The target was a 2Fe-2S ferredoxin-type domain-containing protein from Paenibacillus, with the sequence: MNPFRKLFGKKKPAAEAVETMERSAPGEATMLLKGRTIEKTVVPEPGKTILQHAKDHEIDWQHMCRRGTCARCRCQVIEGAELLEEPTEAELRRLDPEEFDEGFRLGCQAVVKEQGKIVARNKTYF

The starting binder was a nanobody (VHH), with the sequence: EVQLLESGGGLVQPGGSLRLSCAASGFTVSKHGMYWVRQAPGKGPEWVSTIKRKNGRTYYADSVKGRFTISRDNSKNTLYLQMNSLRAEDTAVYYCAKGSGRGPIFSSDYRGQGTLVTVSS

Here is the predicted structure of the unmutated complex.
């Protein structure tokens, strides 16, 4: 099984990817959220933002407006970016394109699309 | 030194088309995220379109989606904005910009002087 992980060029066996999608069992889906001083692993819930997960689990994630204009909720998605919905217009207005390439999102805008392994750290500009 | 030079603006009637060009020097366009912003008279800057460095994915403001296309030509080190079905509200100075990775959009020091697009009868 793990020898296939050597193919991290995104050239995965299609059949294996299909089986993986069916295997979204709760015990295998994890979201590690790193706030200012509190880190917790939680179960990712499709349809909820990264910020909502942080608030639901009392992680000290910085935020102000929740509308994507202030960027205090900015975070870096270290793993699992493909498990999130596409950037919103608010994110595209507020973050520059290099930030998206480095995995930055706005936690109040980044909605979990499907379960899997996600790692994100709250990383405001200051 | 990073330099960006926008061109291709002008006066066009509603429903018309224009193609903006952004000639880049001092860096390779394909190695960076690039974007277009515009500023209408008396208004703040408005993000228009983004093209990501790695996978070349493109994104558009809702106000231009389906009408505008961002692209790049790596052999000419040039970014483009094809604008179709132009409307009066598209009237603005258009700027291309290089992503910085360190700041909010519209505050980048890496943009050109702009090219004026006027959409009027």
């Amino acid at each position: 099984m793990n020898p296939f992980r050597k193919l991290f060029g995104k050239k995965k066996p299609a059949a294996e990817a299909v089986e993986t999608m069916e295997r979204s069992a709760p015990g295998e889906a994890t979201m590690l959220l790193k706030g200012r001083t509190i880190e917790k692993t939680v179960v990712p819930e499709p349809g909820k933002t990264i910020l909502q997960h942080a608030k639901d689990h009392e992680i000290d994630w910085q935020h102000m407006c929740r509308r994507g204009t202030c960027a205090r909720c900015r975070c870096q998605v270290i793993e699992g970016a493909e498990l999130l919905e596409e950037p919103t217009e608010a994110e595209l207005r507020r973050l520059d394109p290099e930030e998206f390439d480095e995995g930055f999102r706005l936690g109040c805008q980044a909605v979990v699309k499907e379960q899997g392994k996600i790692v994100a750290r709250n990383k405001t500009y200051f | 030194e990073v330099q960006l030079l926008e061109s291709g603006g002008g006066l066009v009637q509603p429903g018309g088309s224009l193609r903006l060009s952004c000639a880049a020097s001092g860096f390779t366009v394909s190695k960076h995220g690039m974007y277009w912003v515009r500023q209408a008279p008396g208004k703040g800057p408005e993000w228009v379109s983004t093209i990501k460095r790695k996978n070349g994915r493109t994104y558009y403001a809702d106000s231009v989606k389906g009408r505008f296309t961002i692209s790049r030509d790596n052999s000419k080190n040039t970014l483009y904005l094809q604008m179709n079905s132009l409307r009066a509200e598209d009237t603005a100075v258009y700027y291309c910009a290089k992503g910085s990775g360190r700041g909010p959009i519209f505050s980048s020091d890496y943009r050109g002087q702009g090219t004026l697009v006027t959409v009027s009868s």

Residues were numbered sequentially along each chain, without an antibody numbering scheme. All structures and binding outcomes were computed, and none came from measurement.

The site was a largely helical, acidic stretch of the target. Binder Arg57 formed a salt bridge with target Glu86, and binder Arg53 paired with target Glu98 and Asp101. Binder Tyr35 and Thr50 rested against target Pro97, while Ser100 and Gly101 of the binder's CDR3 loop hydrogen-bonded to target Asp96. Each variant was built on the current lead, initially the starting design, and compared with it.

With the current lead as the baseline, asparagine in place of Lys54, arginine in place of Gly99 and tryptophan in place of Ile105 together lowered predicted affinity. All three original residues had only grazed the target. The variant could not be placed reliably, leaving the cause unresolved.

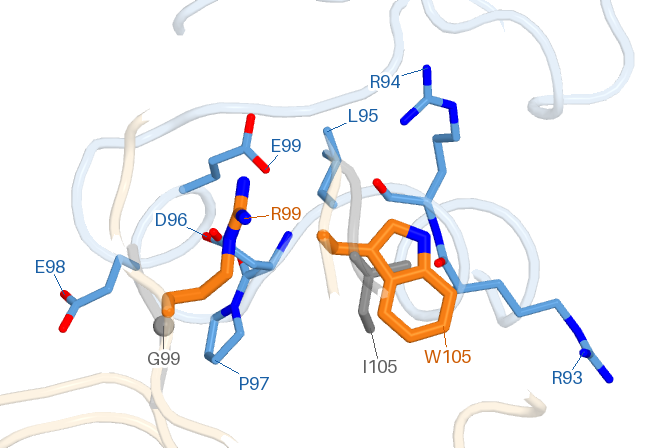
Binder Trp105 and Arg99 are overlaid on the lead's pose near target Arg93 to Glu99, with old side chains gray, new ones orange and target residues blue. In every panel, a dashed line is a polar contact in that particular model; only those that persist from model to model count as bonds in the text.

With glutamine in place of Pro104, predicted binding was greatly reduced. This CDR3 proline had lain against target Arg94, and no dependable complex emerged for the variant. A longer, polar side chain may have fitted poorly there.

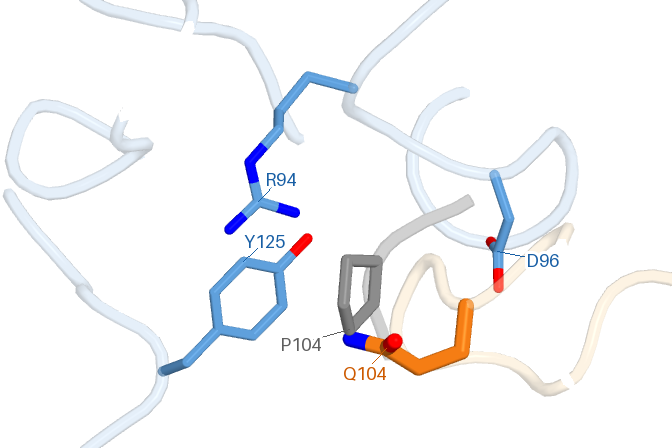
Binder Gln104 is superposed on the lead's pose near target Arg94, Asp96 and Tyr125.

For proline in place of Gly99, the computed binding outlook was strongly negative. The glycine had sat in CDR3 just beside target Asp96, Pro97 and Glu98. The new contacts were uncertain, but proline's ring may have crowded this spot or distorted the loop.

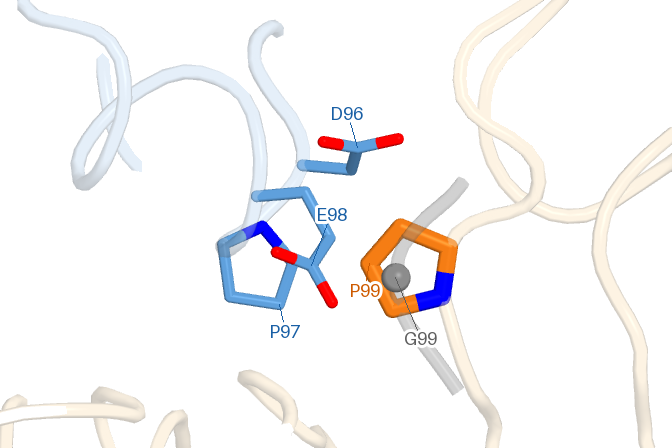
Binder Pro99 is overlaid beside target Asp96, Pro97 and Glu98.

The variant with asparagine in place of Gly101 was predicted to lose much of the current lead's binding strength. The glycine backbone had hydrogen-bonded to target Asp96, whereas the variant had no well-defined binding mode. This part of CDR3 may need glycine's conformational freedom.

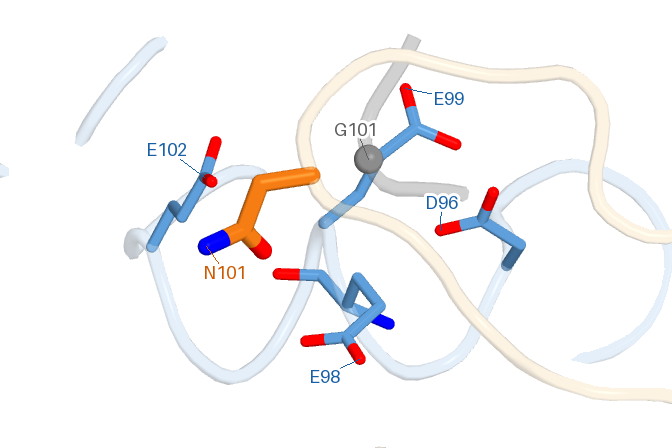
Binder Asn101 is superposed near target Asp96, Glu98 and Glu99.

Lysine in place of Arg57, glycine in place of Pro104 and proline in place of Ile105 were together predicted to be a major setback. The original residues had supplied the salt bridge to target Glu86, packing against target Arg94 and light contact nearby. Without a trustworthy complex, no single substitution could be blamed.

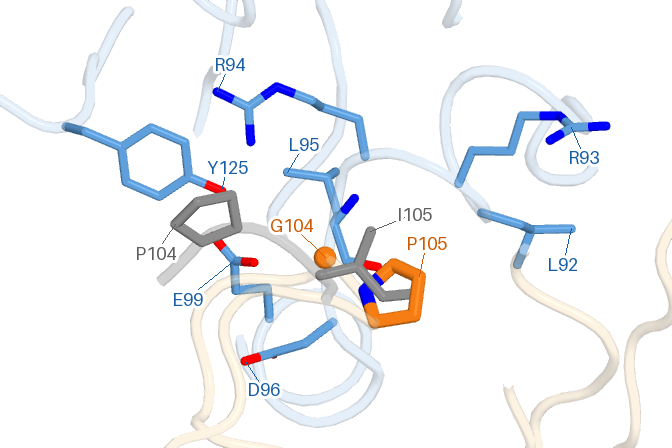
Binder Pro105 and Gly104 are overlaid along target Leu92 to Asp96.

Relative to the current lead, serine in place of Arg57 sharply lowered predicted affinity. The variant's placement was uncertain, but serine is short and uncharged, so loss of the CDR2 salt bridge to target Glu86 was a plausible cause.

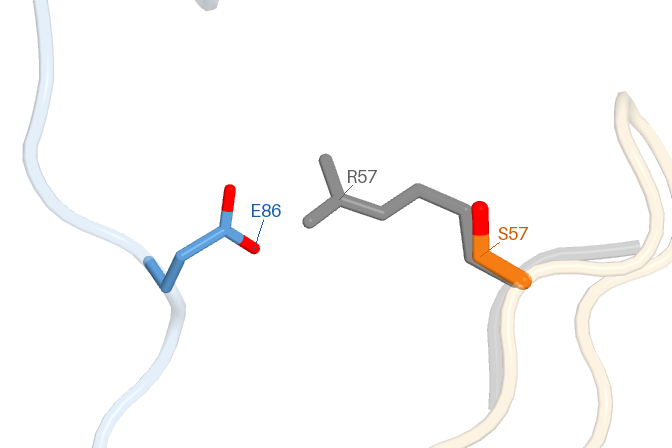
Binder Ser57 is superposed opposite target Glu86.

With asparagine in place of each of Gly33, Tyr35 and Arg57, binding was expected to be much weaker. These residues had provided, respectively, a backbone hydrogen bond to target Glu98, packing against target Pro97 and the salt bridge to target Glu86. No new contacts could be assigned, although position 57 had again lost its charge.

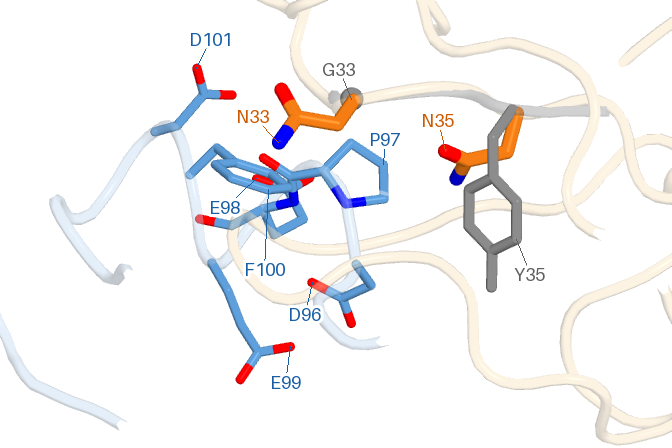
Binder Asn33 and Asn35 are overlaid near target Asp96 to Asp101.

For alanine in place of Gly99, glutamate in place of Gly101 and glycine in place of Pro104, the predicted binding outlook was negative. The variant's interface was unresolved. Glutamate may have been repelled by target Asp96, the hydrogen-bond partner of binder Gly101, but its effect was not isolated.

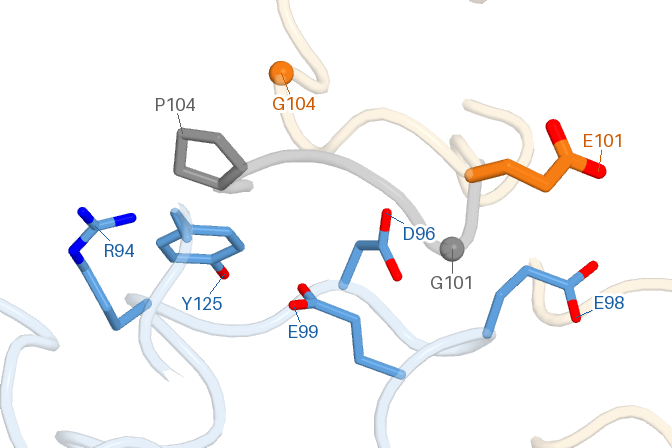
Binder Glu101 and Gly104 are superposed near target Arg94, Asp96, Glu98 and Glu99.

The modelled interaction of the variant with asparagine in place of Tyr35 was far weaker than that of the current lead. The CDR1 tyrosine had covered target Pro97. No reliable arrangement was found for the variant, but a small polar amide would probably be a poor partner for that nonpolar ring.

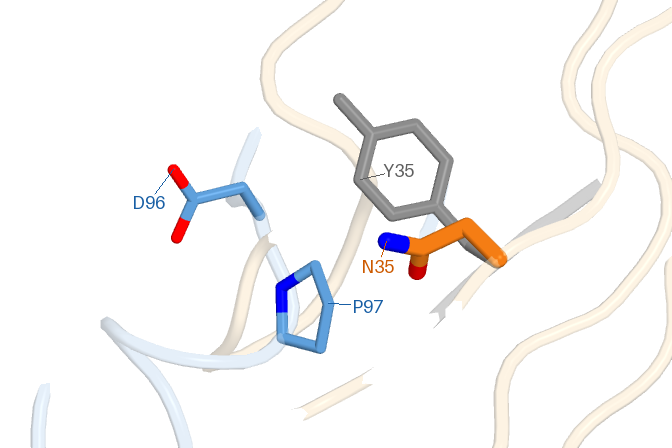
Binder Asn35 is overlaid beside target Asp96 and Pro97.

Phenylalanine in place of Arg53, arginine in place of Tyr59 and tyrosine in place of Ser100 amounted to a large predicted setback. The replaced side chains had bonded to target Glu98 and Asp101, Glu86, and Asp96, respectively, and binder Tyr59 had also leaned on target Pro87 and Leu92. The new geometry was unclear, and any of these changes could have mattered.

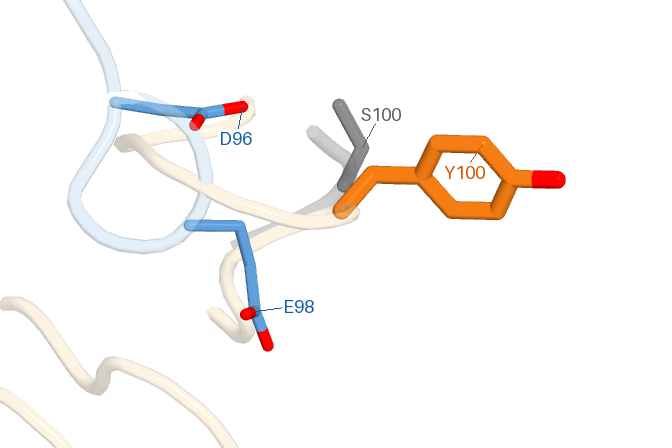
Binder Tyr100 is superposed near target Asp96 and Glu98.

Against the current lead, serine in place of Gly33, glycine in place of Arg53 and proline in place of Gly99 greatly lowered computed affinity. All three positions had bordered target Glu98, and the variant gave no credible complex. The proline had been damaging alone and may have sufficed here.

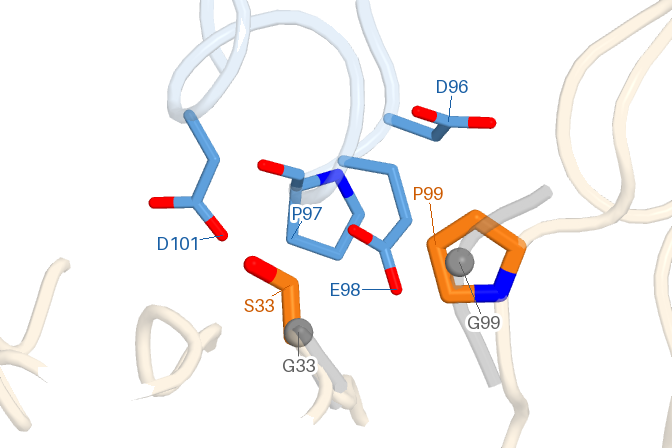
Binder Pro99 and Ser33 are overlaid near target Asp96, Pro97, Glu98 and Asp101.

With arginine in place of Gly99, alanine in place of Gly103 and threonine in place of Ile105, predicted binding fell steeply. Each original CDR3 residue had brushed target Asp96 and its surroundings. Those light contacts did not explain the loss, and the new ones were uncertain.

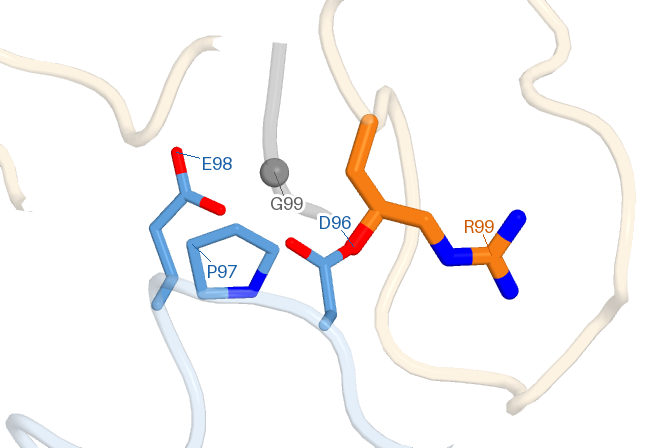
Binder Arg99 is shown with target Asp96, Pro97 and Glu98.

For lysine in place of Gly99, the modelled binding outlook was strongly negative. A positive charge might seem suited to nearby target Asp96 and Glu98, yet no convincing binding mode emerged. Every variant altered at this position had fared worse, suggesting little room for a side chain.

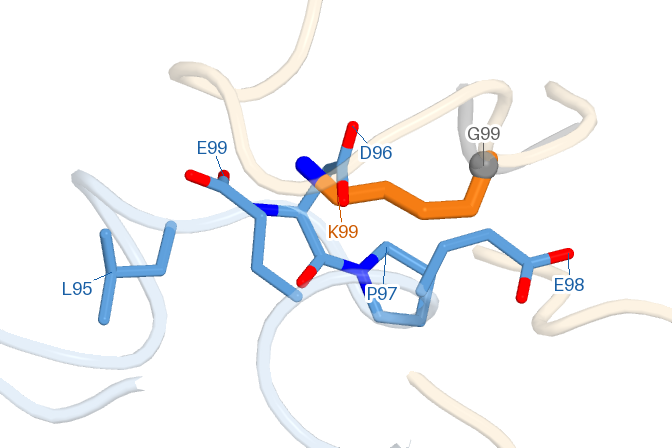
Binder Lys99 is superposed along target Leu95 to Glu99.

The variant with arginine in place of Lys52 was predicted to bind far more strongly than the current lead. The CDR2 lysine had scarcely reached target Phe100 and Asp101. Arginine lay against Phe100, hydrogen-bonded to its backbone and formed a salt bridge with Asp101, probably helped by its longer reach and flat guanidinium group. This variant became the current lead.

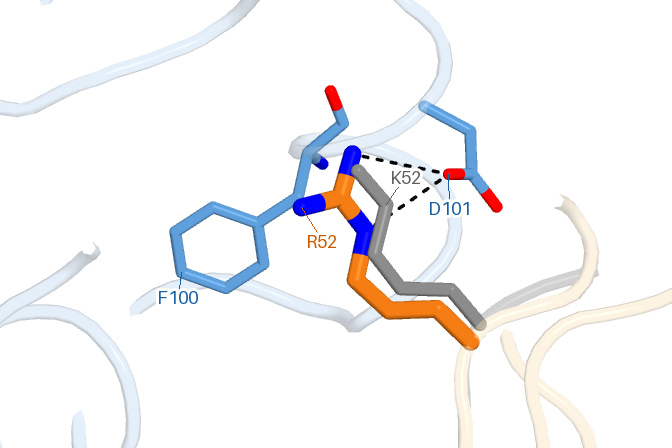
Binder Arg52 is shown with target Phe100 and Asp101.

Tyrosine in place of Gly101 was predicted to be a severe setback. It kept the backbone hydrogen bond to target Asp96 and added contact with target Glu99. However, binder Arg53 lost its packing against target Asp101, and binder Tyr59 its hydrogen bond to target Glu86. As with asparagine, a side chain here may have disturbed the loop's fit.

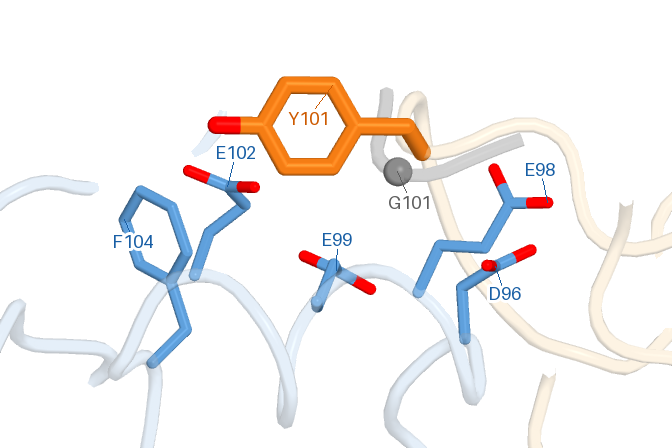
Binder Tyr101 is shown near target Asp96, Glu98 and Glu99.

With the current lead as the baseline, methionine in place of Tyr35 left predicted affinity about unchanged. Methionine still covered target Pro97 and also reached target Asp96, suggesting that a nonpolar chain could stand in for the ring. CDR3 gained backbone hydrogen bonds to target Asp96 and Glu99, but binder Arg53 lost its salt bridge to target Glu98, and binder Ile105 its backbone hydrogen bond and packing with target Arg94. The substitution was not kept.

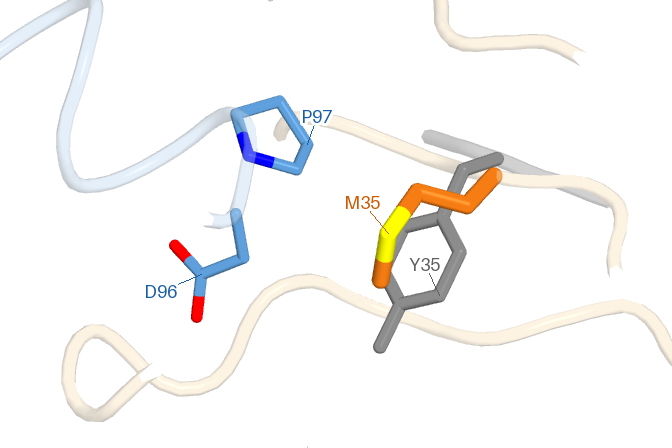
Binder Met35 is shown with target Asp96 and Pro97.

With leucine in place of both Tyr35 and Arg52, and lysine in place of Arg57, predicted binding was enhanced. Binder Leu35 maintained contact with target Pro97, and binder Leu52 traded arginine's polar bonds for packing against both Pro97 and Phe100 of the target. Binder Lys57 preserved the salt bridge to target Glu86.

Elsewhere, binder Arg102 gained backbone hydrogen bonds to target Arg94 and Asp96, and binder Gly103 also bonded to Asp96. Target Glu98 lost its bonds to binder Gly33 and Arg53, and target Glu89 its packing with binder Trp47. The leucines may have suited the nonpolar patch, although no substitution could be credited alone. All three were carried forward.

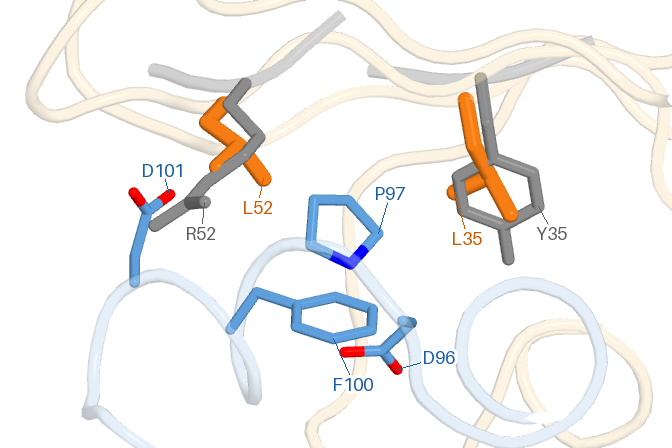
Binder Leu52 and Leu35 are shown with target Asp96, Pro97, Phe100 and Asp101.

For tyrosine in place of Leu35, serine in place of Arg53 and glycine in place of Pro104, the predicted binding outlook was about neutral. Tyrosine met target Pro97 as leucine had. Serine hydrogen-bonded to target Asp101 but lacked arginine's salt bridge to target Glu102. Glycine only skimmed target Arg94, whereas proline had fitted along target Arg93 to Asp96. Gains elsewhere, including a salt bridge from binder Lys98 to target Glu98, may have offset these and other losses. The current lead was retained.

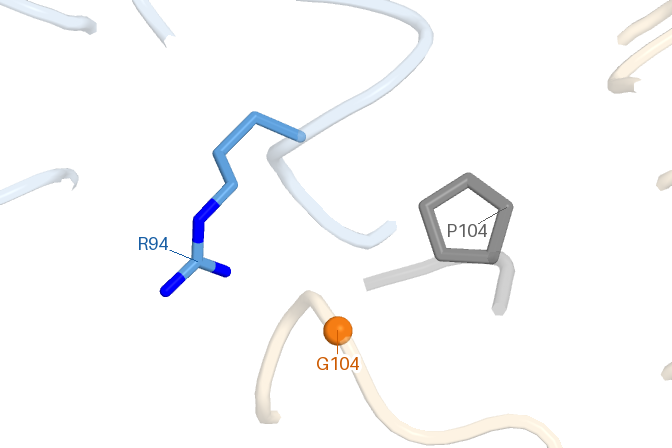
Binder Gly104 is shown near target Arg94, with the previous binder overlaid on the new pose.

The best design carried leucine in place of Tyr35 and Lys52, and lysine in place of Arg57, and was predicted to bind far better than the start. Its sequence was: EVQLLESGGGLVQPGGSLRLSCAASGFTVSKHGMLWVRQAPGKGPEWVSTILRKNGKTYYADSVKGRFTISRDNSKNTLYLQMNSLRAEDTAVYYCAKGSGRGPIFSSDYRGQGTLVTVSS

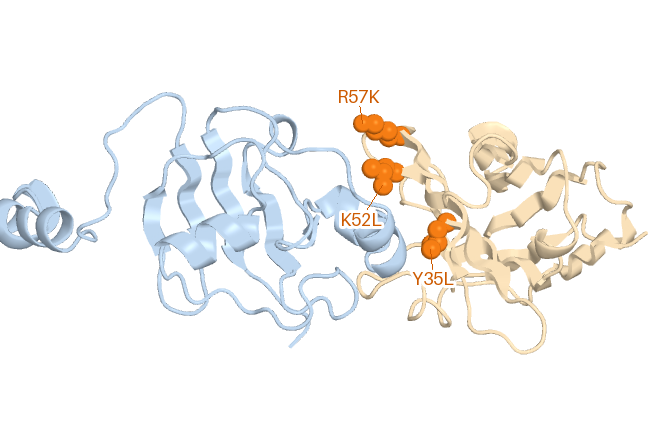
The final complex is shown with the target pale blue, the binder pale orange and side chains that differ from the start as orange spheres.

Overall, the predictions favored a binder that covered target Pro97 and Phe100 and offered polar partners to the surrounding acidic residues. Binder position 35 suited a side chain with ample nonpolar surface, such as leucine, methionine or tyrosine. Position 52 did best when it packed against target Phe100, as arginine and leucine did, and position 57 called for a positive charge facing target Glu86. Binder Trp47 and Tyr59 covered target Leu92 in the best model, while binder Ser100 to Gly103 held target Asp96 through backbone hydrogen bonds. Binder Arg53 and Pro104 were replaceable by small residues in one combination. The predictions argued against asparagine at binder position 35, short neutral residues at 57, glutamine at 104, and replacing Gly99 or Gly101, even where the new charge complemented the target.